Redesigning a nanobody interface with HapK

The target was HapK, a bacterial REDY-like protein, with this sequence: MQTPPNLFILYTLKQGVSPQAFEDWVITTDQPAMRSLARVQSFRTYRAERLLMGEGAPGISYIEAFAIPDLEGFTAEDMAGETVQSIMGAFMGFADAPQFIVVSEIK

The starting design was a nanobody (VHH) of 119 residues: QVQLVESGGGLVQAGGSLRLSCAASGSISGAYVMGWYRQAPGKQRELVAAIDNGGSINYADSVKGRFTISRDNAKNTVYLQMNSLKPGDTAVYYCNLEQFGNLNLYDYWGQGTQVTVSS

Computed backbone of the complex, before any changes:
């Protein structure tokens, strides 16, 4: 059984940043590091390919989905920790205006 | 608060070099990235180069091999060595510091320094 995602991160890349360099970092560094945290039950990164309907490009380039049931504990302990601090430092070099959105599934 | 002061801009002939400096002062803690952006008239501001706490560096494709970013941690200063300058490098160059701390993302900008590359 998989816990549904409860944290989404939406963003574009900074102008001039290579998408290939970012995605390499995601696979080699971001995902392994974040997935190593006990409170992180799942973490997936999606590239926004295109709009299904309408013209133009999507307003965002990437979507991240985390399942972190204990967000209070994550915020109090993990976010100040070495792993999250290191990842945030690198992420800020790639991402432009990221939004960190806590969600609840409507059932 | 963080304050950023750029210096080193100016007029240079194509093929020449310039070195930009950005000194950071104030409360700098936690994870942060310092870097250089540029904006030419009528264009969006774009990343040129960035360096994080751990020394990891990211360059825009258009400047790879010509520009080098470096950091002097003792002085809280980053440098951009710009070699083999082209007229297309003409822009206002801005120093930036992005900081993650206290559950917030903070974004600080310098005033900008003009770089003009003549033919």
């Amino acid at each position: 059984m998989q816990t549904p995602p409860n944290l989404f991160i939406l963003y574009t890349l900074k102008q001039g940043v290579s998408p290939q360099a970012f995605e390499d970092w995601v696979i080699t560094t971001d995902q392994p590091a974040m997935r190593s945290l006990a409170r992180v039950q799942s973490f997936r990164t999606y590239r926004a390919e295109r709009l299904l309907m309408g013209e133009g490009a999507p307003g965002i380039s990437y979507i991240e989905a985390f399942a972190i049931p204990d967000l209070e504990g994550f915020t109090a302990e993990d976010m100040a920790g070495e792993t999250v601090q290191s990842i945030m430092g690198a992420f800020m070099g790639f991402a432009d205006a990221p939004q960190f959105i806590v969600v609840s599934e409507i059932k | 608060q963080v304050q950023l002061v750029e210096s080193g801009g100016g007029l240079v002939q194509a093929g020449g070099s310039l070195r930009l400096s950005c000194a950071a002062s104030g409360s700098i803690s936690g994870a942060y990235v310092m870097g250089w952006y540029r904006q030419a008239p009528g264009k969006q501001r774009e990343l040129v180069a960035a360096i994080d706490n751990g020394g990891s560096i990211n360059y825009a494709d258009s400047v790879k091999g010509r520009f080098t970013i470096s950091r002097d941690n003792a002085k809280n200063t980053v440098y951009l060595q710009m070699n083999s300058l082209k007229p297309g490098d003409t822009a206002v160059y801005y120093c930036n510091l992005e900081q993650f701390g206290n559950l917030n993302l903070y974004d600080y900008w310098g005033q900008g320094t003009q770089v003009t590359v003549s033919s």

Every structure and binding outcome described here was predicted by computation, and none was measured. Residues are numbered sequentially along each chain, so the numbers do not follow an antibody scheme.

The starting nanobody sat across a helical surface of HapK and a neighbouring loop. Its third binding loop, CDR3, covered a methionine-rich patch: the binder's Phe100 lay against target Met79, Gln85, Met88 and Met92, its Leu103 against Thr75 and Met79, and its Leu105 against Met92 and Pro98. From CDR1, Ala31 made a backbone hydrogen bond to target Gln85, and Val33 rested on target Gly89, Met92 and Gly93.

In the target's loop, Lys14 formed a salt bridge with the binder's Glu98 and a hydrogen bond with its Tyr37. Framework residues Glu46 and Ala60 met target Gln15 and Gly16, respectively, and the backbone of the binder's Leu47 was hydrogen-bonded to that of Gln15. Each trial made a substitution in the best design so far, called the template, and was judged against it.

1. Ala31Leu enlarged a CDR1 residue that lay against target Gln85 and bonded to it through the backbone. Predicted affinity was lower. The variant could not be placed on HapK with confidence, so its contacts are unknown. A position whose backbone sits this close to a helix may have little room for leucine.

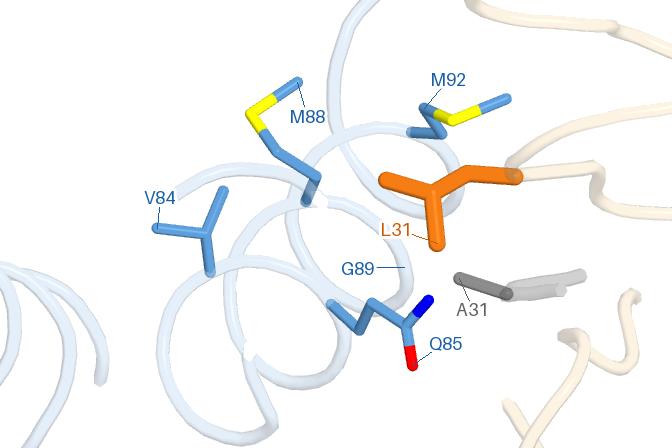
Ala31Leu is shown with the old side chain in gray, the new one in orange, and target residues, including Gln85, Met88 and Met92, in blue. The close-ups each come from a single predicted structure, whose polar contacts are dashed; a bond that most other predictions lack is treated as absent in the text.

2. Gln99Arg put a positive charge at a CDR3 position that only grazed target Met92. Predicted affinity was about the same, and the template was kept. Arginine grazed Met92 just as glutamine had, which suggests that a long polar side chain here remained mostly outside the interface.

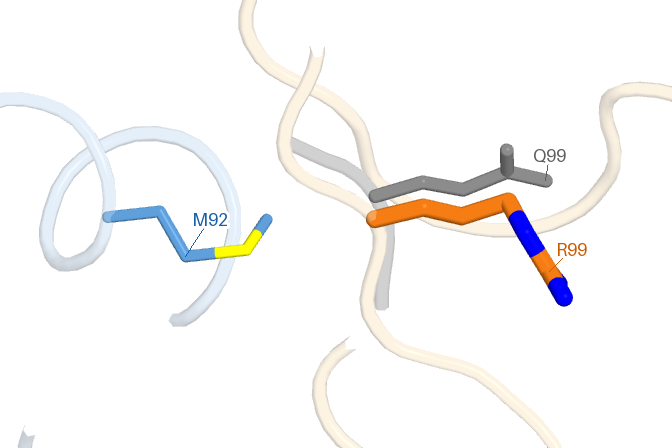
Gln99Arg is shown beside target Met92.

3. Leu105Tyr introduced an aromatic ring where the CDR3 leucine had rested on target Met92 and Pro98. The variant was expected to bind about as well as the template and was not adopted. Tyrosine kept the Met92 contact but lost Pro98. Elsewhere, the binder's Asp52 gained a hydrogen bond to the backbone of target Ala90 and its Asn58 settled against Phe94, while its Val33 and Glu98 drew away from target Gly89 and Met92, respectively. These gains and losses may have cancelled.

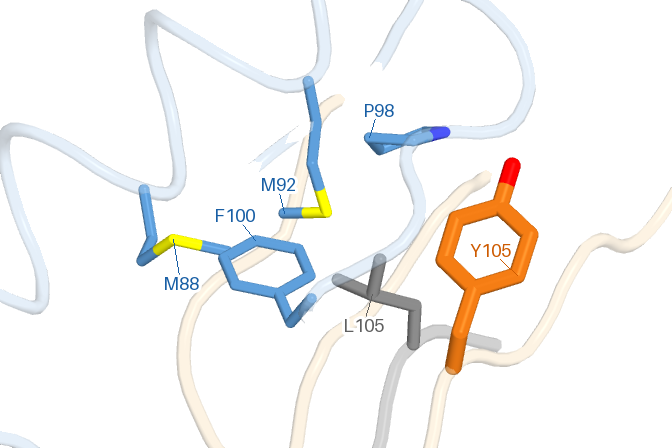
Leu105Tyr appears with the target's Met88, Met92, Pro98 and Phe100.

4. Gln99Leu replaced the CDR3 glutamine at the fringe of target Met92 with a hydrophobic residue. This was predicted to destabilize the complex, and no reliable binding arrangement emerged. Since arginine had been tolerated, the position may prefer a polar side chain, perhaps because of solvent exposure or an effect on the loop's shape.

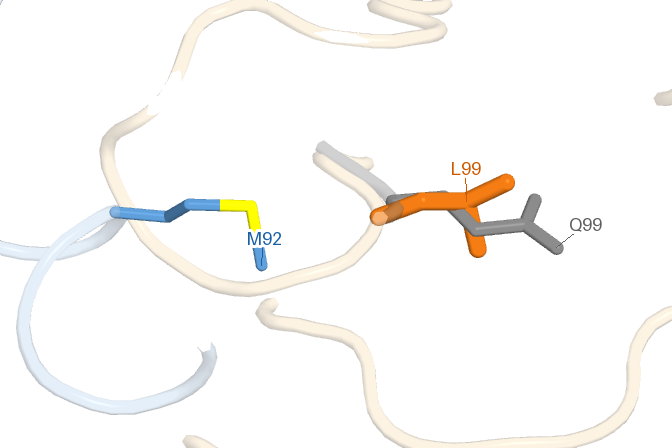
Gln99Leu is overlaid on the template's pose, next to target Met92.

5. Tyr32Gly removed a CDR1 side chain that had only marginal contact with target Met92. The variant was expected to be a weaker binder, and its position on the target was uncertain. So faint a contact hardly explains the loss. Glycine gives a backbone extra freedom, and it may have loosened the loop between the binder's Ala31 and Val33, both of which touched HapK.

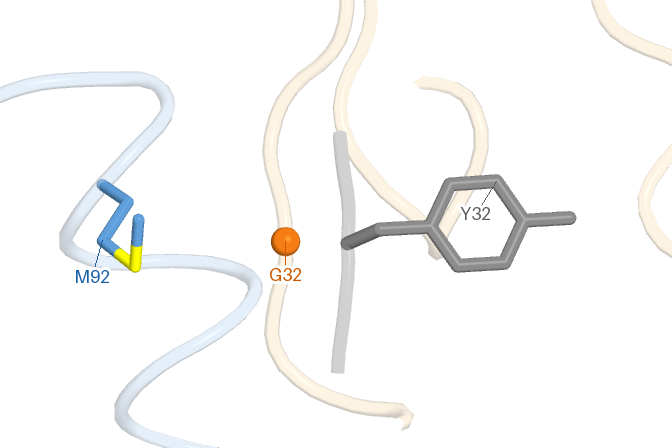
Tyr32Gly is drawn with target Met92.

6. Leu105Asn placed a polar amide of roughly leucine's size at the CDR3 position facing target Met92 and Pro98. Predicted affinity fell, and the modelled complex was too uncertain to show new contacts. An amide pays a price for leaving water, and these nonpolar neighbours probably offered no good hydrogen bonds in return.

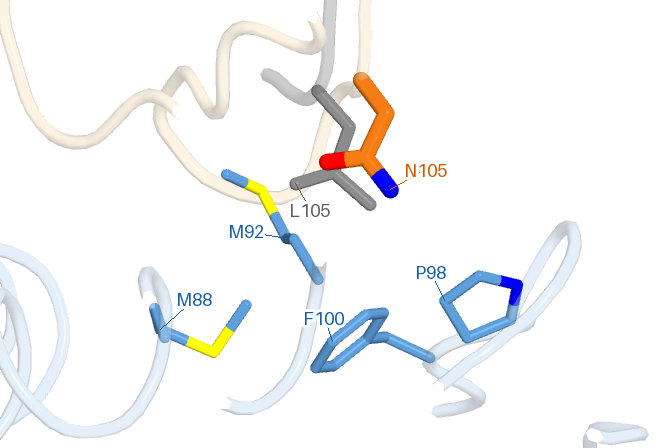
Leu105Asn is shown among the target's Met88, Met92, Pro98 and Phe100.

7. Phe100Arg exchanged the CDR3 ring lying on target Met79, Gln85, Met88 and Met92 for a charged side chain. The substitution was predicted to destabilize the complex. No dependable pose was found, but a plausible reason is the cost of bringing a positive charge into a cluster of methionines.

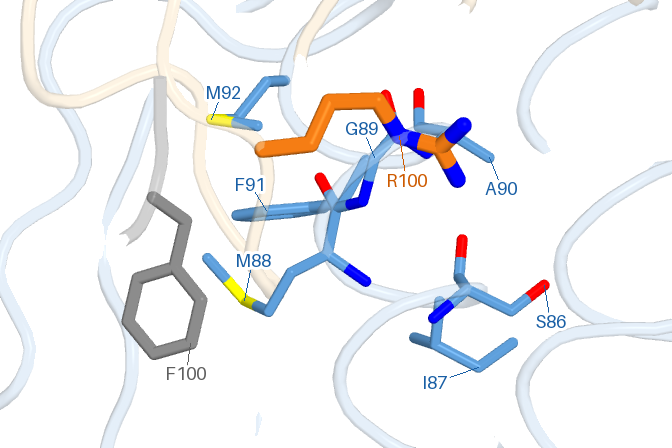
The binder's Phe100Arg is overlaid on the template's pose, alongside target residues Ser86 through Met92.

8. Leu105Met offered target Met92 and Pro98 a more flexible hydrophobic partner in place of leucine. Predicted affinity was essentially unchanged, so the template stayed. The methionine lay against target Met88 and Met92, giving up Pro98, and the binder's Glu98 lost its contact with Met92. Together with the tyrosine and asparagine results, this suggested that position 105 needed nonpolar surface but could accept several shapes.

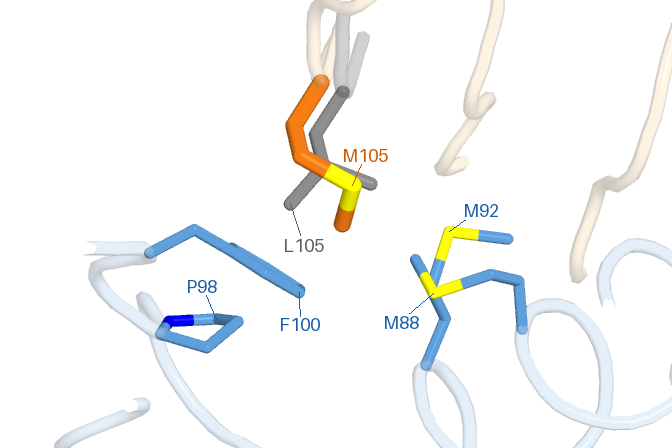
Leu105Met is drawn with the target's Met88, Met92, Pro98 and Phe100.

9. Tyr32Asp put a short acidic residue in place of the CDR1 tyrosine that brushed target Met92. The variant was expected to be neither a stronger nor a weaker binder, and it was set aside. Aspartate also brushed Met92, while the binder's Glu98 no longer rested on that residue. The ring thus appeared dispensable, supporting the idea that glycine's drawback had been backbone flexibility.

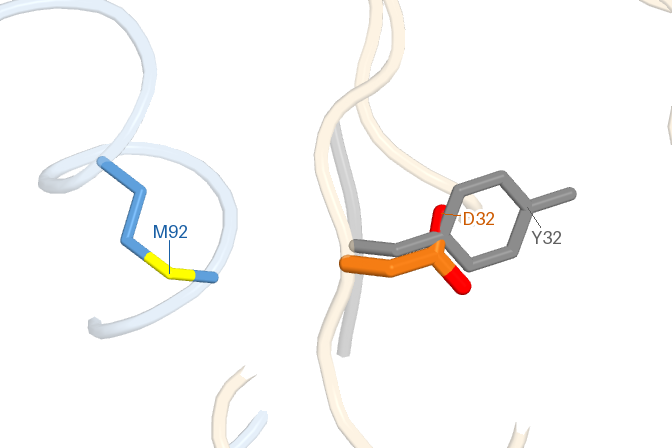
Tyr32Asp appears beside target Met92.

10. Asp52Tyr brought a bulky ring to a CDR2 position in light contact with target Gly89 and Ala90. Predicted affinity was lower, with no trustworthy placement of the nanobody. Glycine and alanine leave the helix backbone exposed and let a partner come close, so tyrosine may have been too large for the gap.

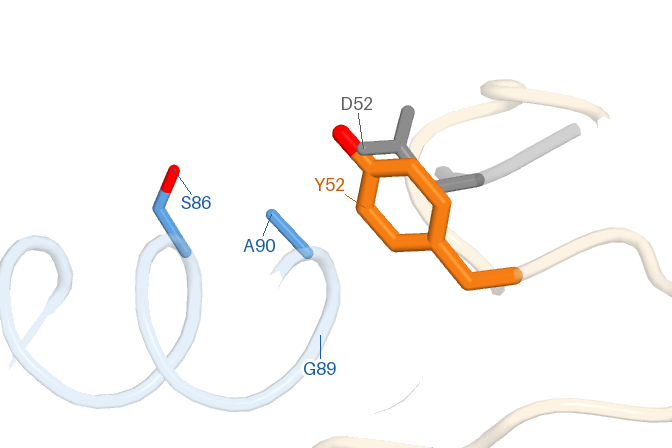
Asp52Tyr is shown with target Ser86, Gly89 and Ala90.

11. Gly30Tyr added a large side chain to CDR1 where glycine had just reached target Gln85. A weaker binder was expected, and the prediction did not settle on a clear pose. Tyrosine may have crowded the site, or the loop may have needed a conformation that glycine adopts more easily. This trial could not distinguish the two.

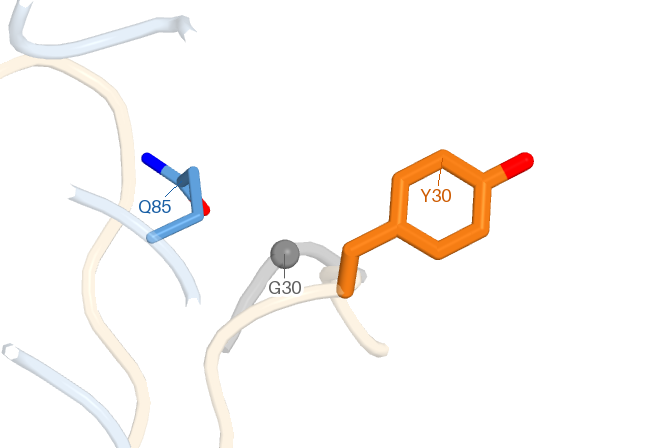
Gly30Tyr is drawn next to target Gln85.

12. Phe100Ala cut the binder's side chain on target Met79, Gln85, Met88 and Met92 back to a methyl group. The change was predicted to destabilize the complex and left the binding geometry unresolved. Loss of hydrophobic cover over the methionines may have been responsible, at least in this template.

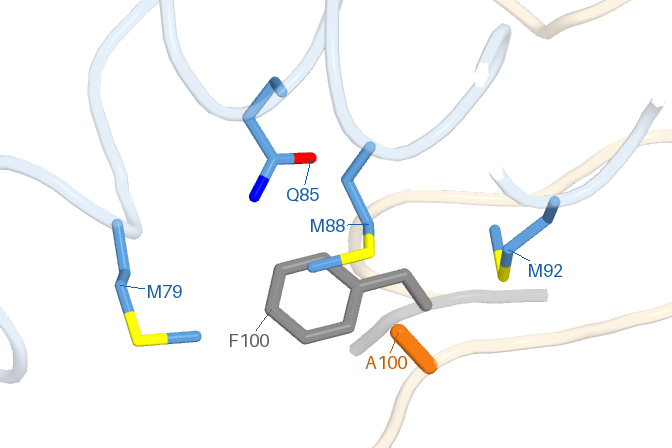
The binder's Phe100Ala is shown with target Met79, Gln85, Met88 and Met92.

13. Asn58Val swapped a polar CDR2 residue, only loosely touching target Val17, Gly93 and Phe94, for a compact hydrophobic one. Predicted affinity was far higher, and the variant became the template. Valine nestled against Gly93 and Phe94, and the binder's Asp52 gained a hydrogen bond to the backbone of target Ala90. Meanwhile, the binder's Val33 lost its packing with target Gly89 and Gly93, as did its Glu98 with Met92. Valine probably suited the nonpolar surface formed by a glycine and an aromatic ring better than an amide could. Asn58 had reached Phe94 in trial 3 with no net benefit, which hints that the chemistry of the contact mattered more than proximity.

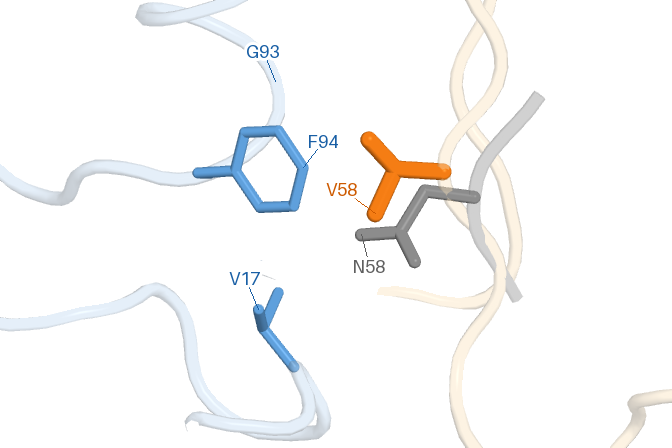
Asn58Val appears with target Val17, Gly93 and Phe94.

14. Glu98Ile, made in the template now carrying Val58, replaced the CDR3 acid that formed a salt bridge with target Lys14. The variant was expected to be a far weaker binder and could not be positioned reliably. Isoleucine cannot pair with a charged amine, so the likeliest explanation is that Lys14 was left at the interface without its countercharge.

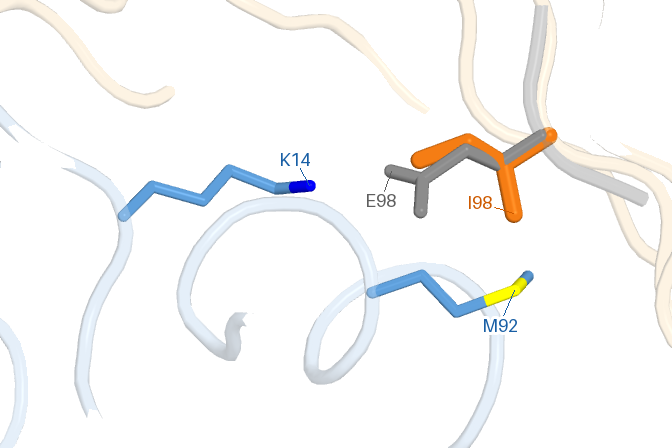
Glu98Ile is overlaid on the template's pose, with target Lys14 and Met92.

15. Phe100Ser put a small polar residue in place of the binder's ring, which in this template contacted target Met79, Met88 and Met92. Predicted affinity held about level, and phenylalanine was retained. Serine only skimmed Met88 and Met92, and the binder's Leu105 lost its packing with Met92. The contacts do not explain why this was tolerated when alanine had not been. Val58 may have made the complex less dependent on the ring, but the template and the substitution both differed between those trials.

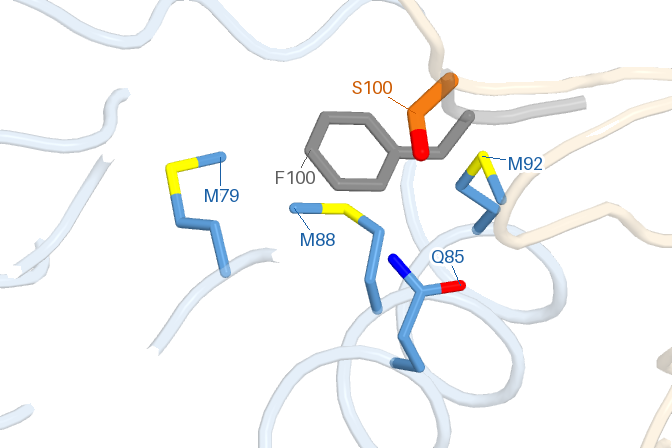
The binder's Phe100Ser is drawn with target Met79, Gln85, Met88 and Met92.

16. Val33Thr replaced a methyl group with a hydroxyl on the CDR1 residue resting against target Met92. Predicted affinity dropped. Threonine made a hydrogen bond to the backbone of target Gly89 but no longer lay against Met92, which regained contact with the binder's Glu98. A new hydrogen bond need not be a net gain, because a hydroxyl already bonds with water. Here it probably failed to repay the lost hydrophobic contact.

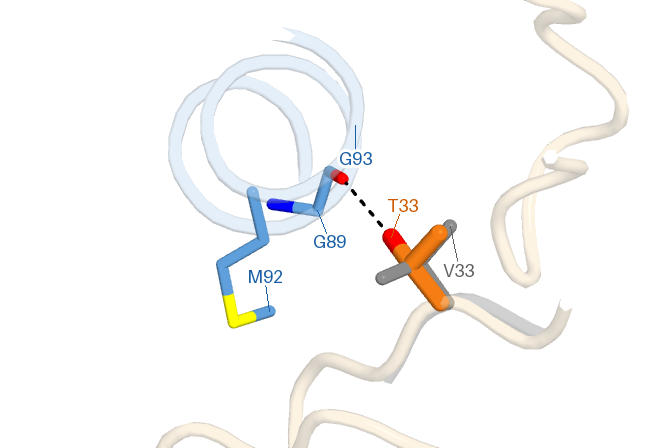
Val33Thr is shown with target Gly89, Met92 and Gly93.

17. Phe100Ile substituted a branched aliphatic side chain for the binder's ring on target Met79, Met88 and Met92. This was predicted to destabilize the complex. Isoleucine held on to Met88 and Met92 but missed Met79, and the binder's Leu105 again lost Met92. Serine had given up more contact without penalty, so those losses are not a sufficient explanation. Branching next to the backbone may have fitted this part of CDR3 poorly.

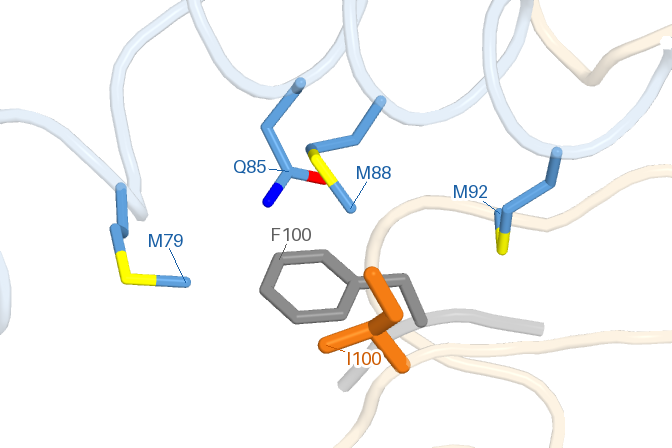
The binder's Phe100Ile appears with target Met79, Gln85, Met88 and Met92.

18. Leu105Ile moved the branch point of the CDR3 side chain on target Met92 and Pro98 without changing its size. The variant was expected to be a far stronger binder and became the template, carrying both Val58 and Ile105. Isoleucine lay against target Met88 and Met92, and in CDR2 the binder's Ser56 gained contact with target Ala90. Methionine had reached the same residues in the earlier template without benefit, so touching Met88 is unlikely to be the whole reason. The more restricted isoleucine may have fitted the patch better or steadied the loop.

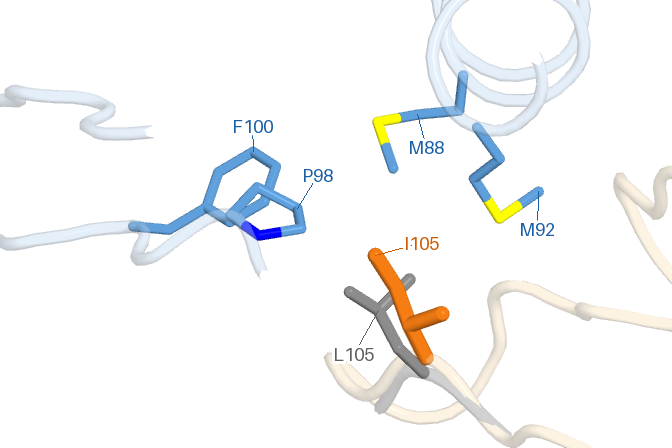
Leu105Ile is shown with the target's Met88, Met92, Pro98 and Phe100.

19. Asp52Ser shortened and neutralized the CDR2 residue that now rested on target Gly89 and hydrogen-bonded to the backbone of Ala90. Predicted affinity was higher, and the substitution was carried forward. Serine kept the Gly89 contact but lost the hydrogen bond. The binder's Val33 regained target Gly93, and its Asn53 formed a hydrogen bond to the backbone of target Gln85. A small, uncharged residue probably let CDR2 settle against the helix without burying a carboxylate, a reading that also fits the setback with bulky tyrosine.

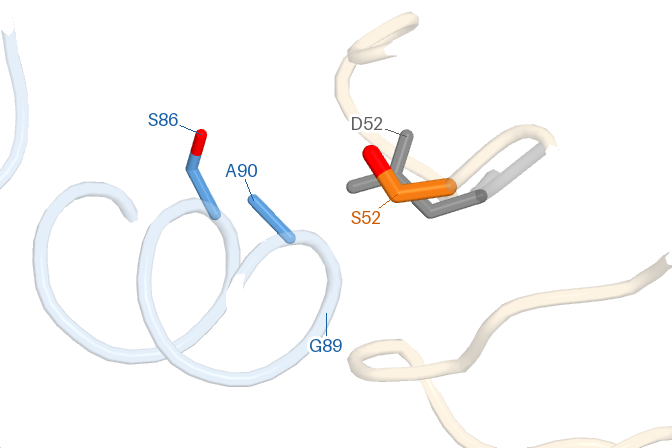
Asp52Ser is drawn with target Ser86, Gly89 and Ala90.

The best design overall was Asp52Ser + Asn58Val + Leu105Ile. Its predicted affinity was far higher than that of the starting nanobody, and its interface was modelled with confidence.

Final sequence: QVQLVESGGGLVQAGGSLRLSCAASGSISGAYVMGWYRQAPGKQRELVAAISNGGSIVYADSVKGRFTISRDNAKNTVYLQMNSLKPGDTAVYYCNLEQFGNLNIYDYWGQGTQVTVSS

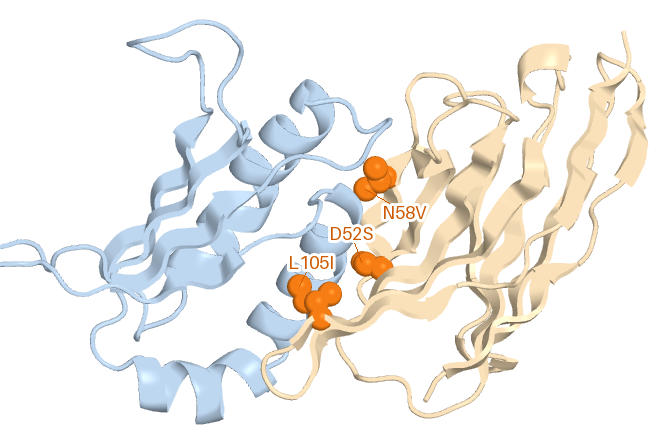
The whole final complex is shown with HapK in pale blue, the nanobody in pale orange, and the side chains that differ from the start as orange spheres.

Against HapK, the predictions favored compact hydrophobic side chains on the helical surface, combined with a charge pair at the neighbouring loop. The preferred binder residues were valine at 58 against target Phe94, isoleucine at 105 and valine at 33 around target Met92, and glutamate at 98 opposite target Lys14. Where CDR2 approached target Gly89 and Ala90, a small neutral serine was favored at 52. The binder's Phe100 covered the methionine patch and was never bettered, although serine matched it in a template containing Val58. Its Tyr37, Glu46, Leu47 and Leu103 also contacted the target in both the starting and final designs, but their importance was not tested.

The predictions argued against removing the acid at binder position 98, adding bulk at 30, 31 or 52, and placing small polar residues at 33 or 105. They also disfavored glycine at 32, leucine at 99, and arginine, alanine or isoleucine at 100. The largest predicted gains came from side chains of about the same size as those they replaced, whose polarity or shape appeared to suit the facing surface better.